# Swaps in a minibinder against a FluMu prophage protein

The target was the Mu-like prophage FluMu N-terminal domain-containing protein from Morganellaceae.

Target sequence: MPILITAKVADFRRCGIAHSDNTTSYPDDRFTAAQLAELQADPMLVVSVVNEADVQSPGADSQTQVAGLTEEVSRLTTELDTVIAERDALKKDLAALKKGAKPAKEEP

Starting binder: SRLMRIDAQLISAARELISDLKNALKHEKLSKRKARLIRREIRILEDVVDDLKAHPERRDRAIRVFRGSFARFRRIIN

All structures and binding outcomes here were computed rather than measured.

## Trial 1: Gln9 to Tyr, Leu17 to Ser

After the binder swaps Gln9 to Tyr and Leu17 to Ser, the predicted interaction was essentially undisturbed. In helix 1, Tyr9 lay against target Leu80 as glutamine had. Ser17 gave up target Leu90 but hydrogen-bonded to target Arg87, which also gained a salt bridge from binder Asp20. The polar gains may have offset the lost packing. The starting design remained the template, the best design so far.

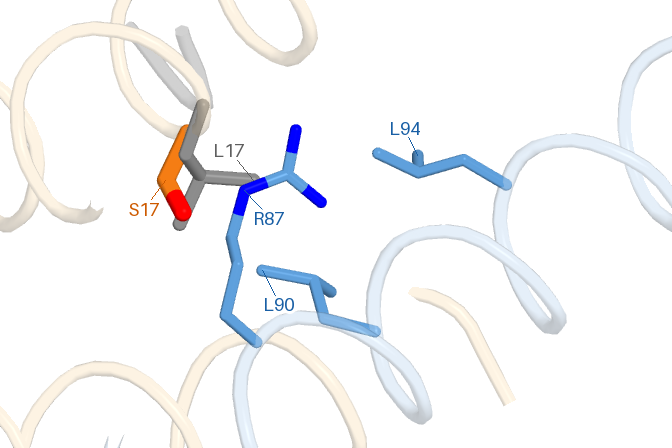
Leu17 to Ser beside target Arg87, Leu90 and Leu94, with the old side chain gray, the new one orange and target residues blue. Dashes in these pictures mark polar contacts in a single prediction; a bond that most other predictions lack is treated as absent in the text.

## Trial 2: Arg2 to Pro

Arg2 to Pro was a predicted improvement on the template. At the start of helix 1, arginine had only grazed target Asp21 and Val73, whereas proline settled against Val73. Proline is well tolerated in a helix's first turn, and its compact, nonpolar ring probably suited the valine better. The swap was carried forward.

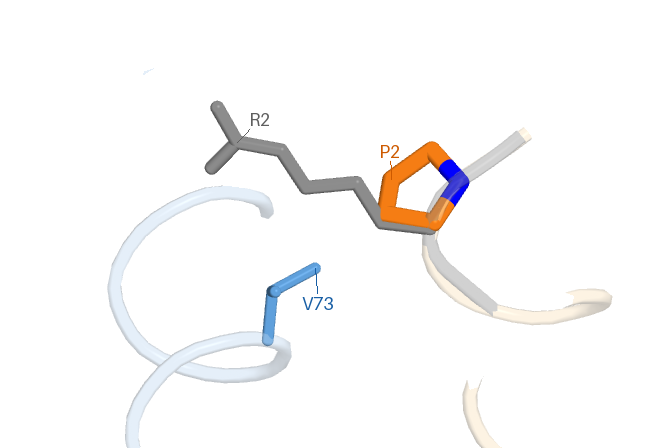
Arg2 to Pro beside target Val73, with the old binder overlaid on the new pose.

## Trial 3: Arg67 to Met, Phe70 to Leu

With Arg67 to Met and Phe70 to Leu, modelled binding weakened sharply. In helix 3, Arg67 had touched target Val83 and formed a salt bridge with Glu86, while Phe70 had covered the target's Val83, Glu86, Arg87 and Leu90. The variant could not be placed reliably, so its contacts were unknown. Losing the charge, the ring or both could have been responsible. Neither swap was kept.

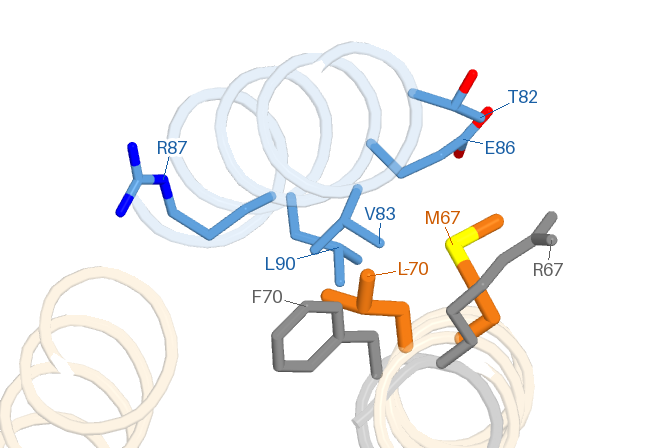
Arg67 to Met and Phe70 to Leu, with target Thr82, Val83, Glu86, Arg87 and Leu90.

## Trial 4: Ala13 to Asp

Introduced into the template, Ala13 to Asp produced a loss in predicted binding. This helix 1 alanine had made a backbone hydrogen bond to target Arg87, and aspartate met the same arginine through packing and a salt bridge. The ion pair may not have repaid the cost of stripping water from a carboxylate, and aspartate is also a poorer helix former. Alanine stayed.

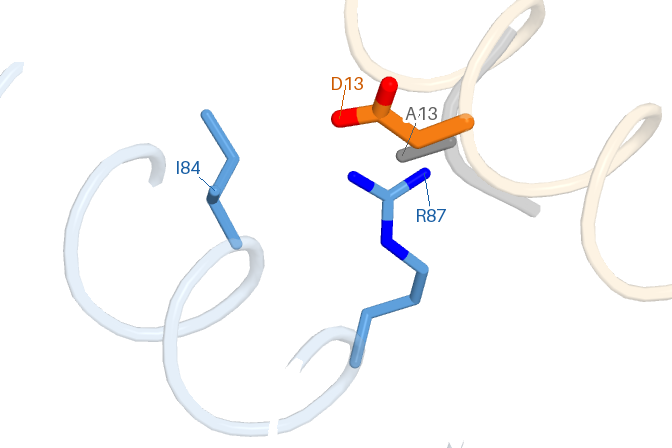
Ala13 to Asp near target Ile84 and Arg87.

## Trial 5: Leu17 to Thr, Phe66 to Ile

When Leu17 to Thr and Phe66 to Ile were applied, computed binding went up. Thr17 kept target Leu90 but let go of Arg87. In helix 3, Ile66 just brushed target Val83, where phenylalanine had made no lasting contact.

Elsewhere, binder Leu3 reached target Leu69, binder Asp20 met target Leu94, and binder Arg67 added a salt bridge to target Glu79, whose unfavorable approach to binder Asp60 disappeared. The binder lost Ala13's hydrogen bond and Phe70's contact with target Val83. The smaller side chains may have let the helices reseat, though neither could be credited alone. Both entered the template.

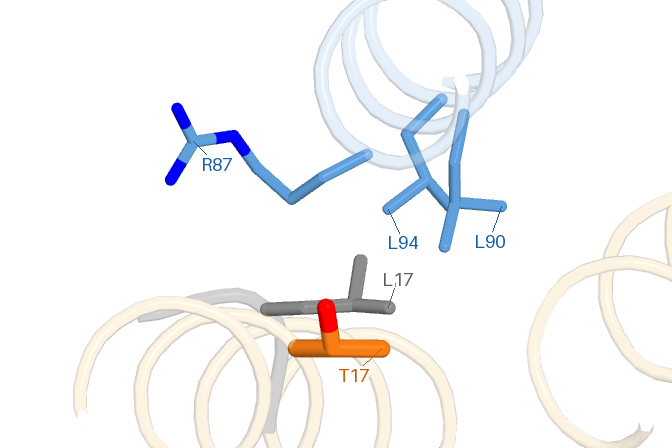
Leu17 to Thr with target Arg87, Leu90 and Leu94.

## Trial 6: Phe73 to Lys

Due to Phe73 to Lys, the predicted interaction was undermined. The helix 3 ring had spanned target Leu90 and Leu94. Lysine reached only Leu90, and binder Leu21 replaced Asp20 against Leu94. The trouble may have been less the missing ring than a positive charge beside these nonpolar leucines, on a lysine-rich stretch of the target. The swap was dropped.

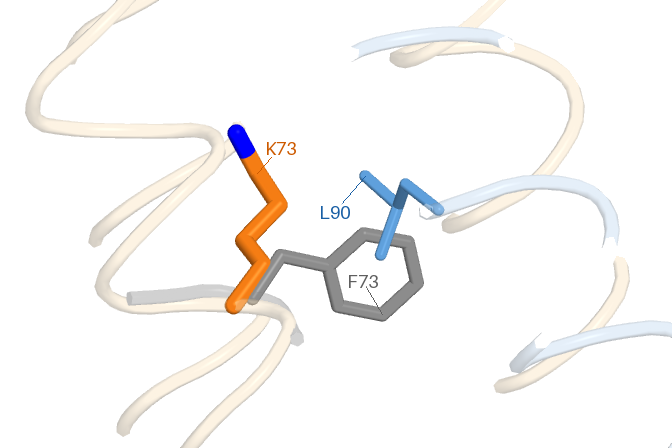
Phe73 to Lys beside target Leu90, with the old binder overlaid on the new pose.

## Trial 7: Glu16 to Tyr, Arg67 to Gln

Glu16 to Tyr with Arg67 to Gln was a large predicted regression from the template. In helix 1, Glu16 had formed salt bridges with target Arg87 and Lys91, but tyrosine only skimmed Arg87. Gln67 kept target Val83 while losing the bridges to Glu79 and Glu86. Binder Asp20 also parted from target Lys91. Removing complementary charges from both helices was the likely cause, and the template stood.

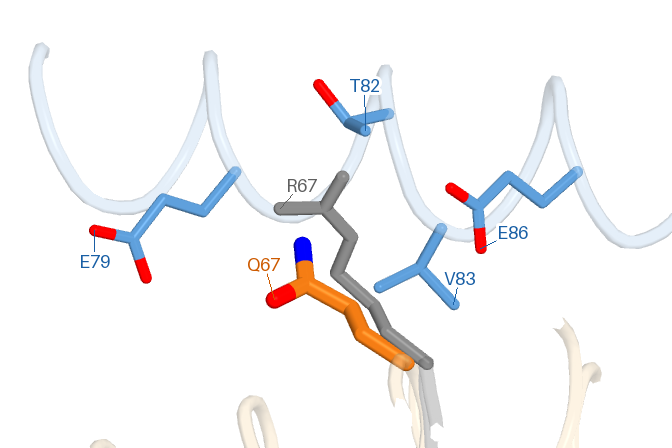
Arg67 to Gln with target Glu79, Thr82, Val83 and Glu86.

## Trial 8: Leu3 to Ile, Ile66 to Lys

With Leu3 to Ile and Ile66 to Lys, predicted binding weakened greatly. Early in helix 1, Ile3 kept target Val73 and traded Leu69 for Leu76, while Lys66 found no stable partner on the target. Binder Asp20 lost its bridge to target Lys91, and binder Arg74 left target Leu90. These changes hardly explained so large a drop, though a charge at 66 might have disturbed the binder's own packing. Both swaps were discarded.

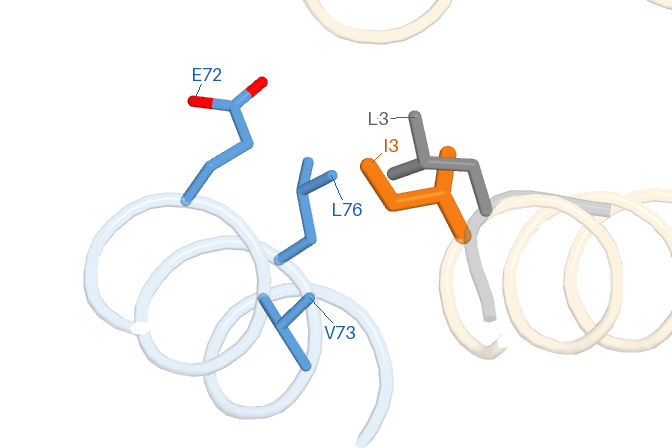
Leu3 to Ile near target Glu72, Val73 and Leu76, with the old binder overlaid on the new pose.

## Trial 9: Arg74 to Leu

Placed in the template, Arg74 to Leu produced a loss in modelled binding. Late in helix 3, arginine had rested on target Ala89 and Leu90 and paired with Asp93. Leucine touched target Leu90 and Leu94 but could not form that salt bridge, and binder Asn78 lost its hydrogen bond to the same aspartate. Nonpolar contact apparently could not replace this polar anchor, so Arg74 stayed.

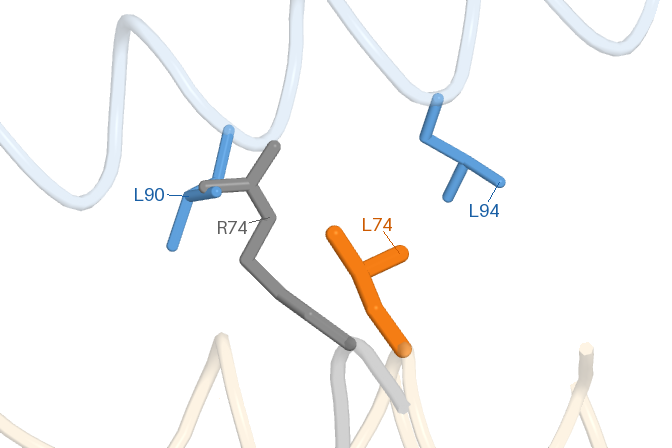
Arg74 to Leu beside target Leu90 and Leu94, with the old binder overlaid on the new pose.

## Trial 10: Ile6 to Leu, Arg67 to Lys

Once Ile6 to Leu and Arg67 to Lys were applied, predicted binding went down. In helix 1, Ile6 had touched target Leu76, and leucine added Val73 and Leu80. Lys67 kept the bridge to target Glu79 and lay on Thr82 and Val83, but lost Glu86. Lysine perhaps lacked arginine's ability to span both glutamates, although the new shape at 6 could also have mattered. The template was unchanged.

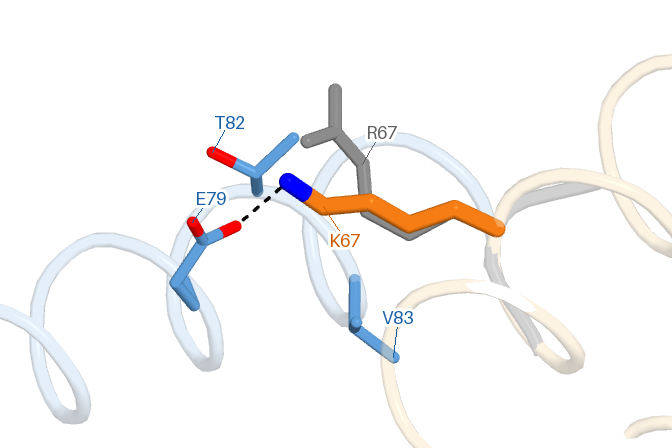
Arg67 to Lys near target Glu79, Thr82 and Val83, with the old binder overlaid on the new pose.

## Trial 11: Gln9 to Lys, Glu28 to Thr

Gln9 to Lys and Glu28 to Thr left the computed interaction about as it was. Lys9 still leaned on target Leu80, and in the loop after helix 1, Thr28 kept target Leu97 but lost Lys98. Binder Arg67 also lost its bridge to target Glu79, suggesting that this pairing was dispensable. Neither swap was adopted.

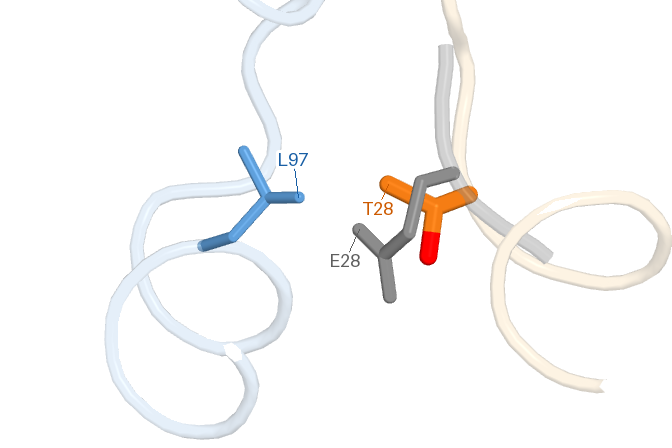
Glu28 to Thr beside target Leu97, with the old binder overlaid on the new pose.

## Trial 12: Arg67 to Asp

Arg67 to Asp was a predicted step back from the template. Aspartate lost the bridges to target Glu79 and Glu86 and scarcely reached Val83. Binder Arg74 picked up Glu86, but that did not rescue the design. A short, negative side chain was presumably a poor match for the flanking glutamates, and arginine was retained.

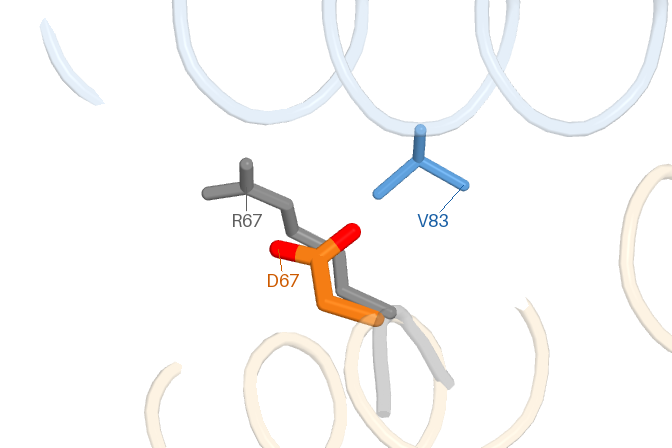
Arg67 to Asp beside target Val83, with the old binder overlaid on the new pose.

## Trial 13: Ile6 to His

With Ile6 to His, modelled binding weakened. Histidine kept target Leu76 and added Leu80, but binder Leu3 left the target's Leu69 and Val73 for its Lys8. The polar ring may have fitted this aliphatic patch poorly and displaced the start of helix 1. The template kept isoleucine.

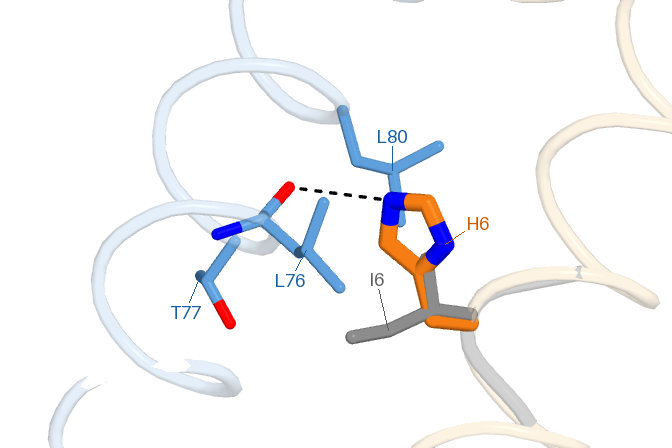
Ile6 to His near target Leu76, Thr77 and Leu80, with the old binder overlaid on the new pose.

## Trial 14: Ile6 to Gln, Arg59 to Ile

Introduced together, Ile6 to Gln and Arg59 to Ile produced a loss in predicted binding. In helix 3, Ile59 touched target Leu76 as arginine had. Gln6 left that leucine for target Leu80 and a hydrogen bond to Thr77, and binder Leu3 again lost target Leu69 and Val73. This fitted a preference for isoleucine at 6, without clearing the swap at 59. Neither was kept.

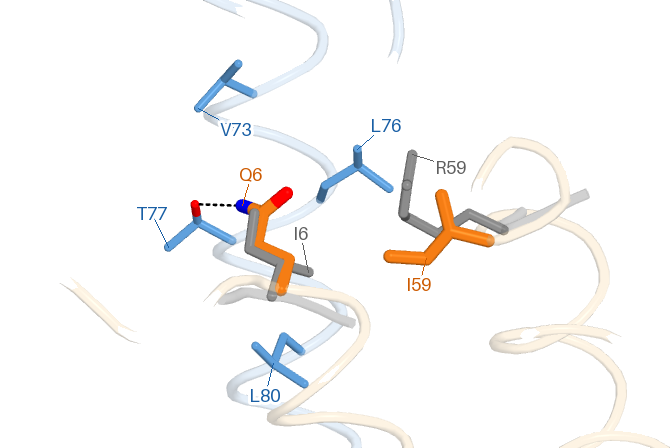
Ile6 to Gln and Arg59 to Ile near target Val73, Leu76, Thr77 and Leu80, with the old binder overlaid on the new pose.

## Trial 15: Asp7 to Asn, Glu16 to Ser

When Asp7 to Asn and Glu16 to Ser were applied, computed binding stayed roughly flat. Position 7, in helix 1, had no persistent target contact either way. Ser16 lost the bridges to target Arg87 and Lys91, keeping only a glancing touch on Arg87. That tolerance suggested that trial 7's drop owed more to losing Arg67, or to tyrosine's bulk, than to Glu16's charge. The template stood.

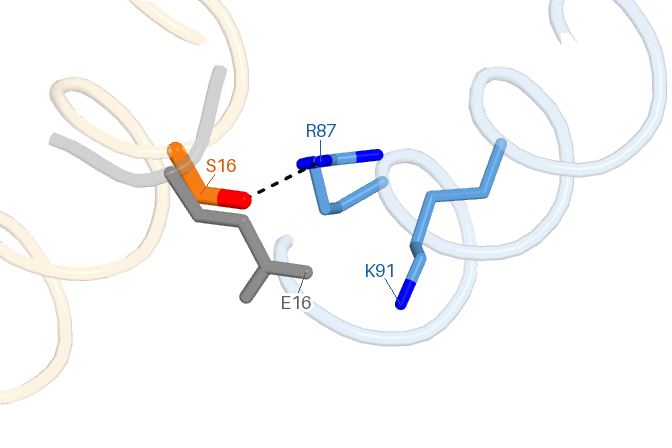
Glu16 to Ser with target Arg87 and Lys91.

## Trial 16: Leu10 to Asp, Phe73 to Met

After Leu10 to Asp and Phe73 to Met, the predicted interaction was little changed. In helix 1, Leu10 had nestled against target Leu80 and Val83, which aspartate hardly reached. Met73 kept target Leu90 and lost Leu94, which binder Leu21 took up. The contacts did not explain why a charge at 10 was tolerated. Neither swap was carried forward.

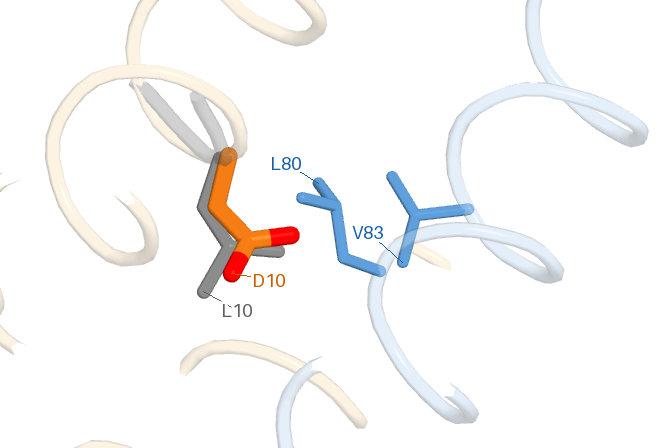
Leu10 to Asp near target Leu80 and Val83, with the old binder overlaid on the new pose.

## Trial 17: Asp7 to Asn, Gln9 to Arg

Asp7 to Asn with Gln9 to Arg brought no clear predicted change from the template. Asn7 stayed off the target, and Arg9 lay on target Leu80 despite a shift in pose. Glutamine, tyrosine and lysine had done likewise, so any long side chain might supply enough hydrocarbon for that leucine. The template was retained.

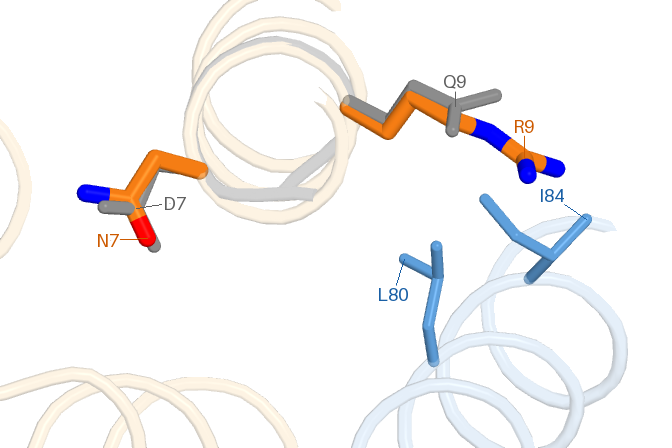
Gln9 to Arg and Asp7 to Asn with target Leu80 and Ile84, the old binder overlaid on the new pose.

## Trial 18: Glu28 to Ile, Phe73 to Ser

With Glu28 to Ile and Phe73 to Ser, predicted binding improved. From the loop, Ile28 kept target Leu97 and Lys98 and added Leu94. Ser73 held target Leu90 but released Leu94, as did binder Asp20. Isoleucine plausibly gave these leucines a better nonpolar partner while the uncharged serine was tolerated, but neither swap was tested alone. Both were kept.

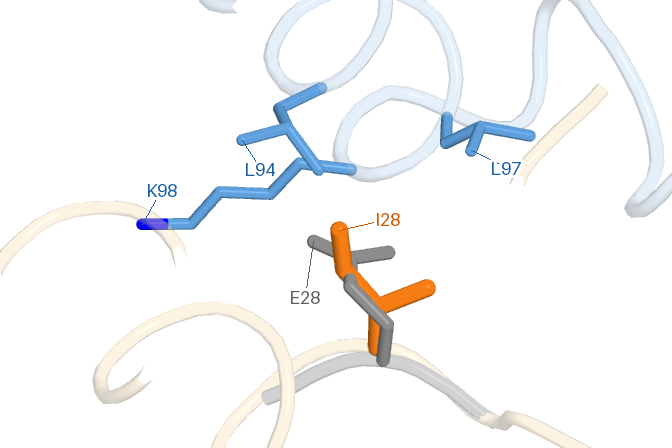
Glu28 to Ile near target Leu94, Leu97 and Lys98, with the old binder overlaid on the new pose.

## The resulting design

The best design carried Arg2 to Pro, Leu17 to Thr, Glu28 to Ile, Phe66 to Ile and Phe73 to Ser. It was predicted to bind far better than the start, with a confidently modelled interface.

Final binder: SPLMRIDAQLISAARETISDLKNALKHIKLSKRKARLIRREIRILEDVVDDLKAHPERRDRAIRVIRGSFARSRRIIN

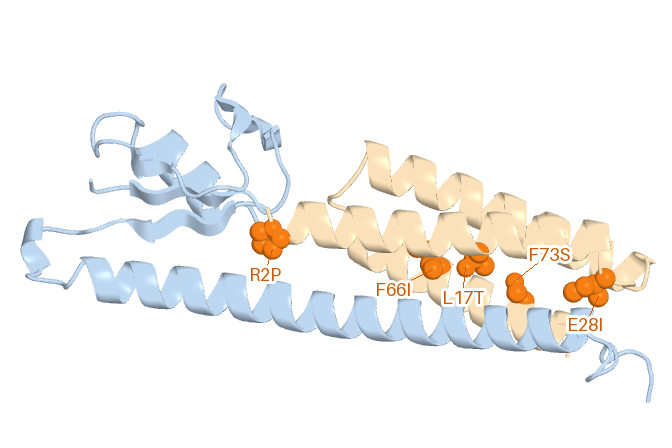
The final complex, with the target pale blue, the binder pale orange and side chains that differ from the start as orange spheres.

## What this target wants

The predictions favored nonpolar side chains at both ends of the target's helical site: binder Pro2 and Ile6 against target Val73 and Leu76, and binder Ile28 against target Leu94 and Leu97, alongside binder Ile77. Between them, they favored arginines that both packed and paired, with binder Arg67 on target Val83 and Glu86, and binder Arg74 on target Leu90 and Asp93. Binder Phe70 lay between these but was never changed alone.

Smaller, uncharged residues at binder positions 17, 66 and 73 featured in predicted gains, though only in paired swaps. Positions 7 and 9 appeared permissive, and Asp10 and Ser16 were tolerated in the pairs tried. The predictions argued against replacing the binder's Ile6, Arg67 or Arg74, against aspartate at 13, and against lysine at 73 and possibly at 66.